A glutamate on a surface helix lay at the centre of this site, flanked by methionine, alanine and leucine, with a loop and an exposed strand edge close by. The target was phosphoenolpyruvate guanylyltransferase from Rathayibacter, and the binder was a 79-residue minibinder.

Target sequence: MSGAWTAVVVYRGRGTSKTRLELVARSALAEAFLLDTLAAVGAAESVGAVVLVTSDMSAVERAALEHPGLHVVGDPGQLNPAVAAGIAAAQDHRPGSPVIALTADLPALTAADLDAALAAAGDTPAMVGDRAGSGTTALLLPGGTGPEPAFGLDSREKHVAAGYRVLELPESSTLRLDVDTVDDLRHAESVGVGAWTARELADPA

Starting binder: MSDFEELIKFLKDNFDVLSDVPNYGVFLHKLGDDVFIYQIQKFPDGTFSFTVYHFVGGDLVEELSFDDPKEALEFIKKQ

Predicted starting complex, target first:
Amino acid sequence: MSGAWTAVVVYRGRGTSKTRLELVARSALAEAFLLDTLAAVGAAESVGAVVLVTSDMSAVERAALEHPGLHVVGDPGQLNPAVAAGIAAAQDHRPGSPVIALTADLPALTAADLDAALAAAGDTPAMVGDRAGSGTTALLLPGGTGPEPAFGLDSREKHVAAGYRVLELPESSTLRLDVDTVDDLRHAESVGVGAWTARELADPA
Amino acid sequence: MSDFEELIKFLKDNFDVLSDVPNYGVFLHKLGDDVFIYQIQKFPDGTFSFTVYHFVGGDLVEELSFDDPKEALEFIKKQ
Repeated sequence: MSGAWTAVVVYRGRGTSKTRLELVARSALAEAFLLDTLAAVGAAESVGAVVLVTSDMSAVERAALEHPGLHVVGDPGQLNPAVAAGIAAAQDHRPGSPVIALTADLPALTAADLDAALAAAGDTPAMVGDRAGSGTTALLLPGGTGPEPAFGLDSREKHVAAGYRVLELPESSTLRLDVDTVDDLRHAESVGVGAWTARELADPA
Repeated sequence: MSDFEELIKFLKDNFDVLSDVPNYGVFLHKLGDDVFIYQIQKFPDGTFSFTVYHFVGGDLVEELSFDDPKEALEFIKKQ
């Protein structure tokens, strides 16, 4: 049975020049994180469709070859409009279907943890907080729509203020493990990263 | 059928469809190690963009752009 959820994955790729993460890691690791995120999403039993929002055609090439049936939406140039465009495309593709919008930087995400979160989603819009506690890794939209996305600085607080319920997940849930810093990456490695990230770390270009 | 509509039809008939919504399309064609991505856009001001991204072994080796649907179609048909 095809899963009921449509997953919207937003990938900004190369384009913001102000990131402080070490430069050897930036584009190659970011793409590896995306591919591992997509691998977990594609393997999740609850997910029946995937929308990738990006203007990075190199990422599209790699992702489409790994995930037949991938749907692509152009990035309108800003993060939250990109998330909204993906949600709209998900609704155009599968009207009324539940939607999860998530970041592309979850290299430790497992299909099992994603399925567990979707099973716990309930009937109202919810958000998943990141490990650090101030951010957001995912928005769950059981009815296919919800309040406007507010990813970015202090996004947990902004999403709660907008009406998103905090989805309570185990501390160990890999859906909470976005990687932004070297310390985040070391933690994700200790949990277990996907094959794309593992390969990139073992043989950095 | 307009040149834009003819181009879209050709892409849909011959290649994998990644996106096909009004005024925006993304298509994929794989020939062994060569992968082509065709991105097509029609903007509100009526301008048109068609871009060919050519990858070999996952590396972008060429990027070509066309601003005329008829020229884009002629290019694709010669491939």

All structures and outcomes here were computed, from models assessed at their interface, and none was measured.

At the start, the binder's sheet lay across the target's helix, covering Met57, Glu61 and Leu65, while its first strand paired with the backbone of the target's Val72. Each step edited the best design so far, called the parent, which stayed the same unless the edits were explicitly carried forward. Edits always refer to binder positions.

## Step 1: V35Y

Val35, in the binder's third strand, rested against the target's Glu61. Tyrosine there was predicted to diminish binding sharply. The variant had no reliable docked arrangement, possibly because a large ring could not fit where the sheet met the helix.

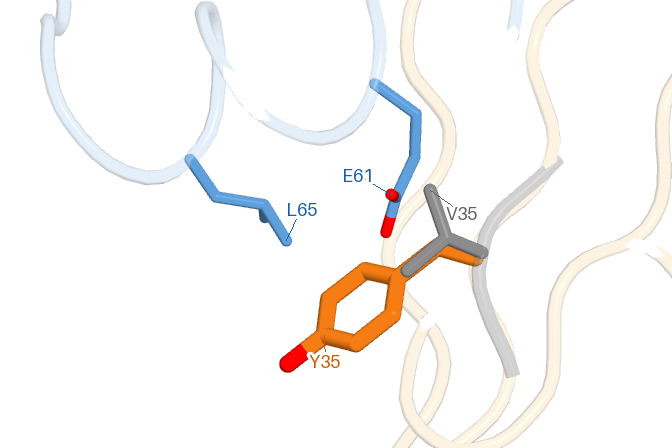
V35Y near the target's Glu61 and Leu65, with the old side chain gray, the new one orange and target residues blue. Here and below, any dashes link polar atoms that lie close in one sampled model; the text counts only contacts that most of the models share.

## Step 2: I37W + G58R

The binder's Ile37, also in the third strand, touched the target's Val60 and Glu61, while Gly58, in a binder loop, only grazed Glu61. Predicted binding was greatly reduced, and the complex could not be modelled with confidence. Tryptophan may have crowded the helix, but the two edits could not be separated.

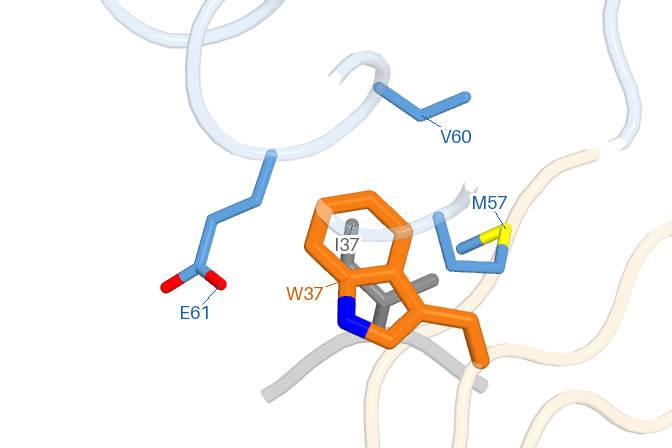
I37W with the target's Met57, Val60 and Glu61.

## Step 3: L18Q + V35L

Leu18, in the binder's first strand, lay against the target's Ala64 and Val72 and shared a backbone hydrogen bond with Val72. The binder's Val35 touched Glu61. Together the edits reduced predicted binding steeply, leaving the binder's placement uncertain. Either a polar group on a nonpolar patch or extra bulk over the helix could have been responsible.

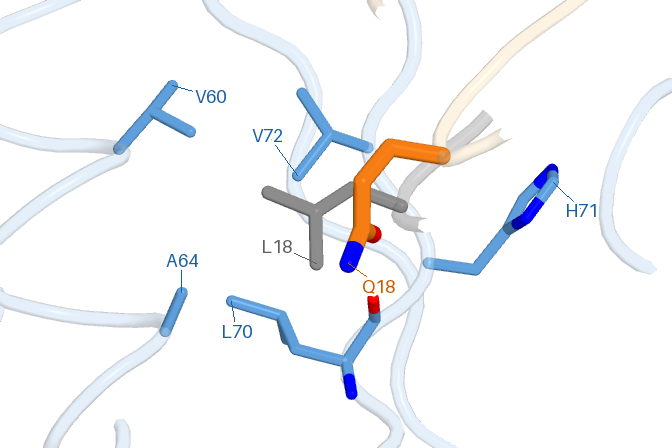
L18Q with the target's Ala64, Leu70 and Val72.

## Step 4: F55N

Phe55, in the binder's fourth strand, covered the target's Ser58 and Glu61. With asparagine, predicted binding was much reduced and no dependable complex emerged. The small amide probably could not replace the ring's broad contact with the helix.

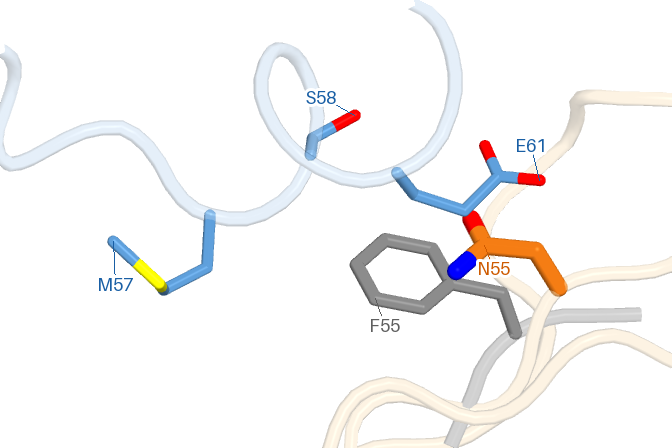
F55N with the target's Met57, Ser58 and Glu61.

## Step 5: Y24K + L60I

Tyr24, in the binder's second strand, sat on the target's Gly74, whereas Leu60, in the fifth, had no lasting contact. The pair was predicted to diminish binding. Neither new side chain held on to the target. Glycine leaves a flat surface that suits a ring, so losing tyrosine was the likelier cause, though it was not tested alone.

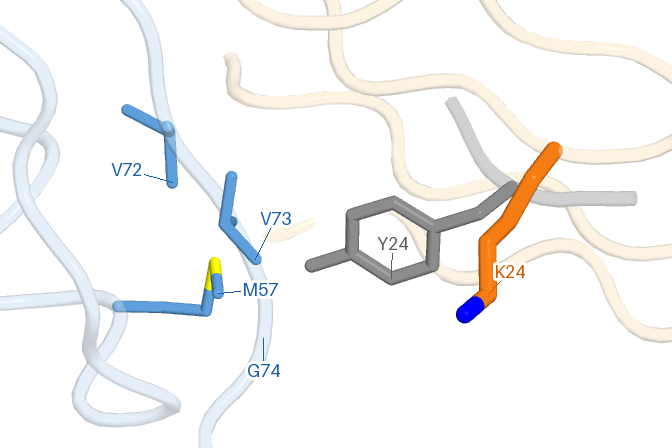
Y24K with the target's Val72, Val73 and Gly74.

## Step 6: L18V + F55N

The binder's Leu18 touched the target's Ala64 and Val72, and its Phe55 touched Ser58 and Glu61. Shrinking both was predicted to diminish binding severely, and the docking became unreliable. F55N had done as much alone, so this step said little about valine.

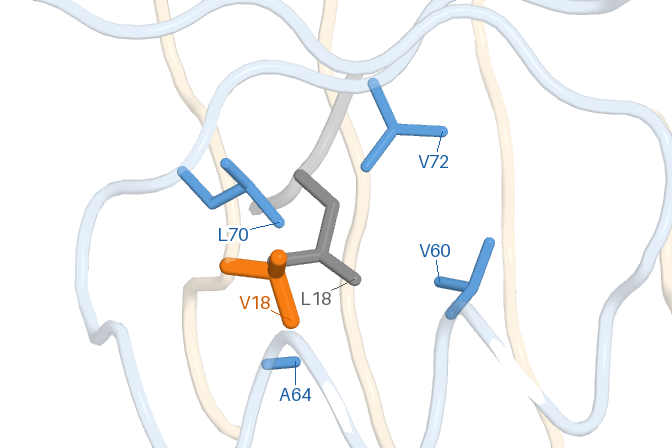
L18V with the target's Val60, Ala64 and Val72.

## Step 7: D16R

Asp16, in the binder's first strand, had no persistent contact with the target. Arginine improved predicted binding, and the edit was carried forward.

The new side chain lay against the target's Ala64 and Pro68 and hydrogen-bonded to the backbone of Ala64, His67 and Pro68. The end of a helix exposes carbonyl oxygens, and a long, positive hydrogen-bond donor probably suited them far better than aspartate. Elsewhere in the binder, Ser19 gained packing against Val72 and Ile37 against Met57, while Leu28 lost touch with Leu65.

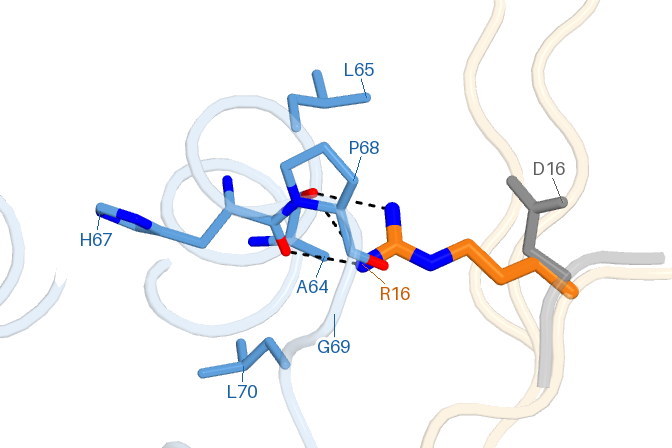
D16R with the target's Ala64, His67 and Pro68.

## Step 8: I37D + G58A

In the new parent, Ile37 touched the target's Met57 and Glu61, and Gly58 brushed Glu61 and Arg62. Predicted binding was heavily reduced, with no trustworthy placement of the binder. Aspartate beside Glu61 would bring like charges together, a plausible cause, although alanine may have contributed.

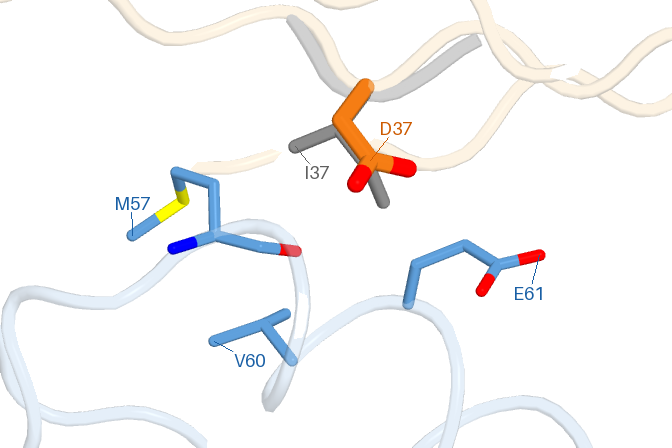
I37D, laid onto the parent's pose, with the target's Met57, Val60 and Glu61.

## Step 9: V35L + F55L

The binder's Val35 and Phe55 both rested on the target's Glu61, and Phe55 also on Ser58. Leucine at both positions was predicted to diminish binding greatly, and the model gave no convincing complex. Both remained nonpolar, which suggested that shape mattered here, though either edit could have caused the loss.

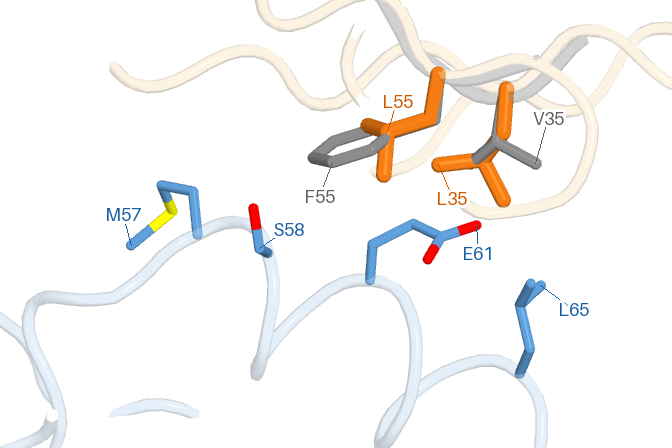
V35L + F55L, laid onto the parent's pose, with the target's Ser58, Glu61 and Leu65.

## Step 10: L18R

The binder's Leu18 still occupied the patch formed by the target's Ala64 and Val72. Arginine reduced predicted binding drastically and left the docking unresolved. Burying a charge on this nonpolar surface was probably costly.

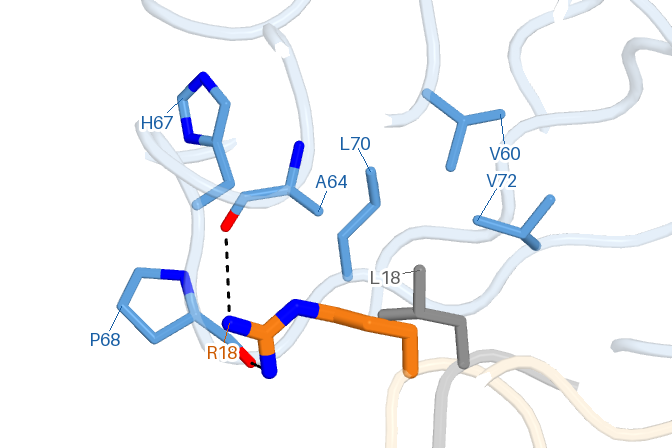
L18R with the target's Ala64, Pro68 and Val72.

## Step 11: R16N

The binder's Arg16 bonded to the target's backbone at Ala64, His67 and Pro68. With asparagine, predicted binding was reduced. The new residue made no stable contact, and the binder's Lys30 came away from Leu65. Asparagine can donate hydrogen bonds but, like the original aspartate, was probably too short to reach.

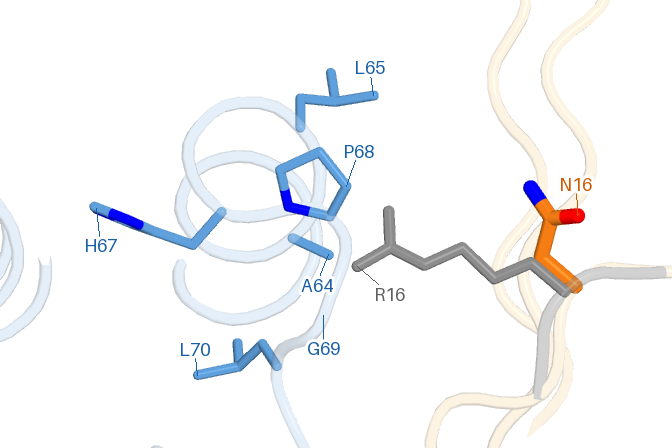
R16N with the target's Ala64, His67 and Pro68.

## Step 12: F55H

The binder's Phe55 lay over the target's Ser58 and Glu61. Histidine was predicted to diminish binding. It kept both contacts and added a hydrogen bond to Ser58, while the binder's Ser19 stopped packing against Val72. A ring seemed to preserve the docking where asparagine had not, but the new bond apparently did not make up for a smaller, more polar surface.

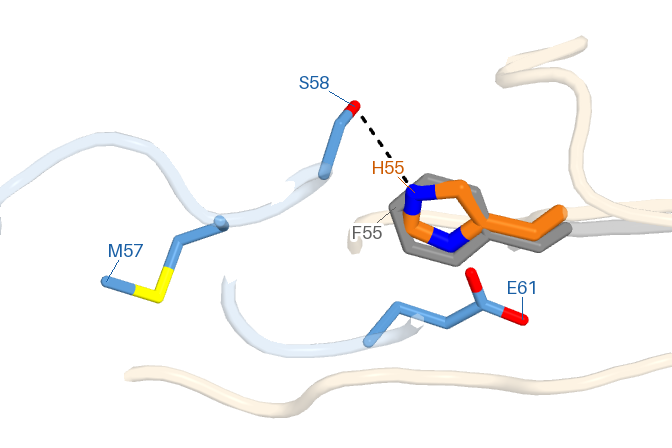
F55H with the target's Met57, Ser58 and Glu61.

## Step 13: Y53F

Tyr53, in the binder's fourth strand, leaned on the target's Met57. Removing its hydroxyl left predicted binding essentially unchanged, and the parent was kept. Phenylalanine made the same contact, suggesting that the ring did the work.

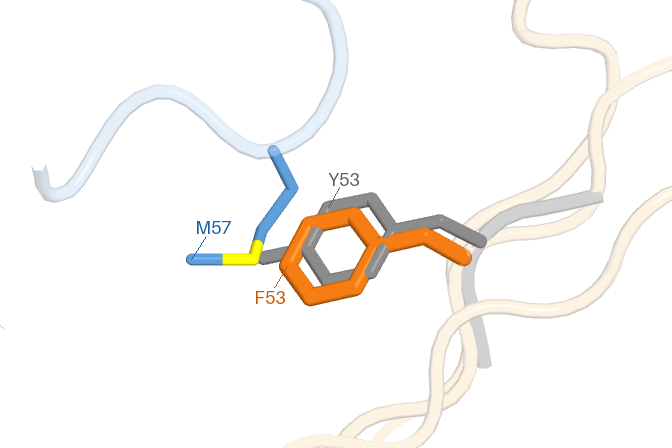
Y53F with the target's Met57.

## Step 14: K30F

Lys30, in the binder's second strand, lay against the target's Leu65. Predicted binding was sharply reduced by phenylalanine. The ring still touched Leu65, the binder's Ile37 gained contact with Val60, and its Ser19 lost packing against Val72. These small shifts did not explain so large a loss.

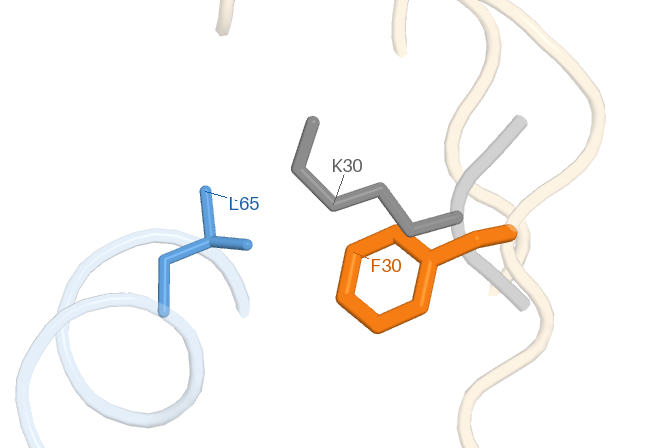
K30F with the target's Leu65.

## Step 15: L18K

Lysine replaced the binder's Leu18, which touched the target's Ala64 and Val72. This was predicted to diminish binding substantially.

Lys18 kept those contacts and the backbone pairing, and added hydrogen bonds involving Pro68 and His71, while the binder's Tyr24 picked up Val73. However, Arg16 lost its hold on Ala64 and His67. Lysine probably fitted the nonpolar patch less well and competed with Arg16 for the same target loop.

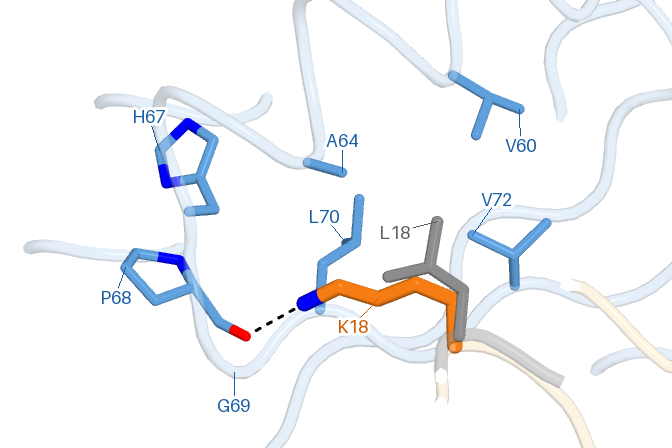
L18K with the target's Ala64, Pro68 and Val72.

## Step 16: I37V + G58H

The binder's Ile37 touched the target's Met57 and Glu61, and its Gly58 skimmed Glu61 and Arg62. The pair was predicted to boost binding, and both edits were carried forward.

Val37 touched only Glu61. His58 lay against Glu61 and Arg62 and hydrogen-bonded to Glu61, and the binder's Leu28 regained Leu65. Histidine plausibly helped by giving the carboxylate a partner, but neither edit was tested alone.

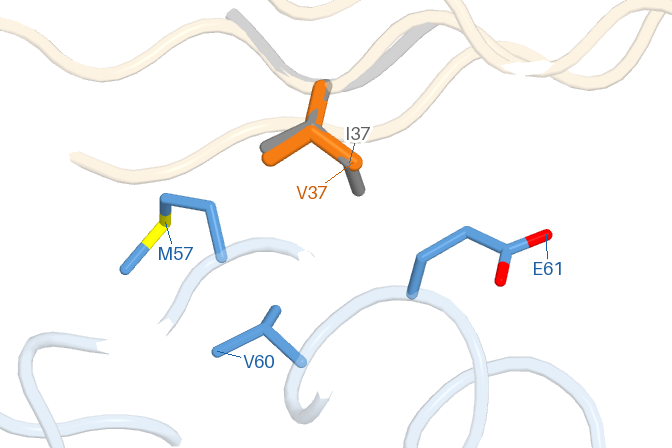
I37V with the target's Met57, Val60 and Glu61.

## Step 17: S19A + T47S

Ser19, in the binder's first strand, touched the target's Val72 and hydrogen-bonded to its backbone, while Thr47, in the fourth, made no regular contact. Predicted binding was about the same, so the parent stayed.

Ala19 kept the packing without the bond, and Ser47 stayed clear of the target. The binder's Val26 gained contact with Met57, and its His58 bonded to Arg62. The serine's bond was apparently dispensable, or offset by these gains.

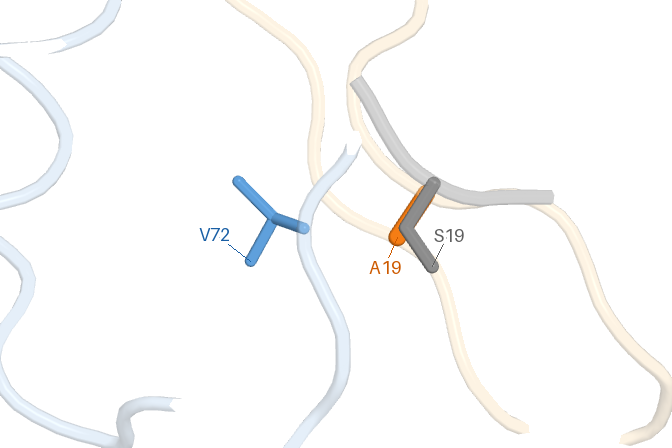
S19A with the target's Val72.

## Step 18: L18Q + H58D

The binder's Leu18 sat on the target's Ala64 and Val72, and its His58 engaged Glu61 and Arg62. Predicted binding was greatly reduced.

Gln18 kept leucine's contacts and bonded to the backbone of Pro68, and Tyr24 reached Val73, but Arg16 lost its packing on Ala64 and its bonds to His67 and Pro68. Asp58 placed a negative charge close to Glu61. Both the disturbance of Arg16 and the repulsion could have contributed.

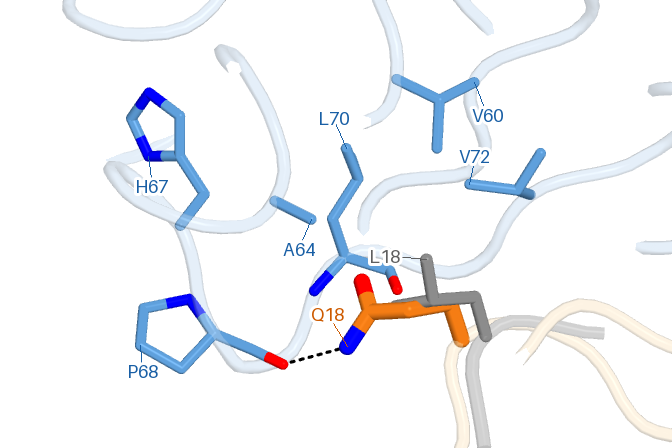
L18Q with the target's Ala64, His67, Pro68 and Val72.

## The design and the site

The best design came from step 16 and carried D16R + I37V + G58H. Its predicted binding was greatly improved over the start, and its interface was modelled with confidence.

Final binder: MSDFEELIKFLKDNFRVLSDVPNYGVFLHKLGDDVFVYQIQKFPDGTFSFTVYHFVGHDLVEELSFDDPKEALEFIKKQ

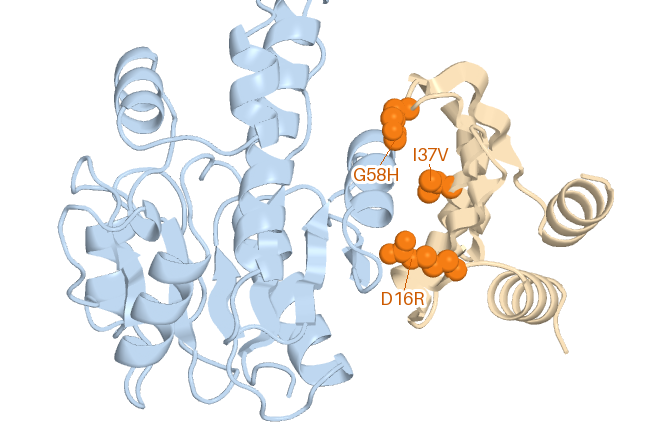
The final complex, with the target pale blue, the binder pale orange and side chains that differ from the start as orange spheres.

Along the binder's first strand, the predictions favored arginine at 16, long enough to reach the backbone where the target's helix ended, and leucine at 18, covering Ala64 and Val72 beside the strand pairing. Every variant with a polar or charged residue at 18 fared much worse, even those that added hydrogen bonds.

Around the target's Glu61, they favored compact valines at binder positions 35 and 37, phenylalanine at 55 and histidine at 58, with Val37 and His58 supported only as a pair. Toward the edges, they favored keeping Tyr24 over the target's Gly74 and Lys30 over Leu65, and accepted either tyrosine or phenylalanine at 53 against Met57. Position 19 tolerated alanine.

The predictions argued against larger side chains at 35 and 37, phenylalanine at 30, smaller or more polar residues at 55, and acidic groups near Glu61, although several of these warnings came from paired edits.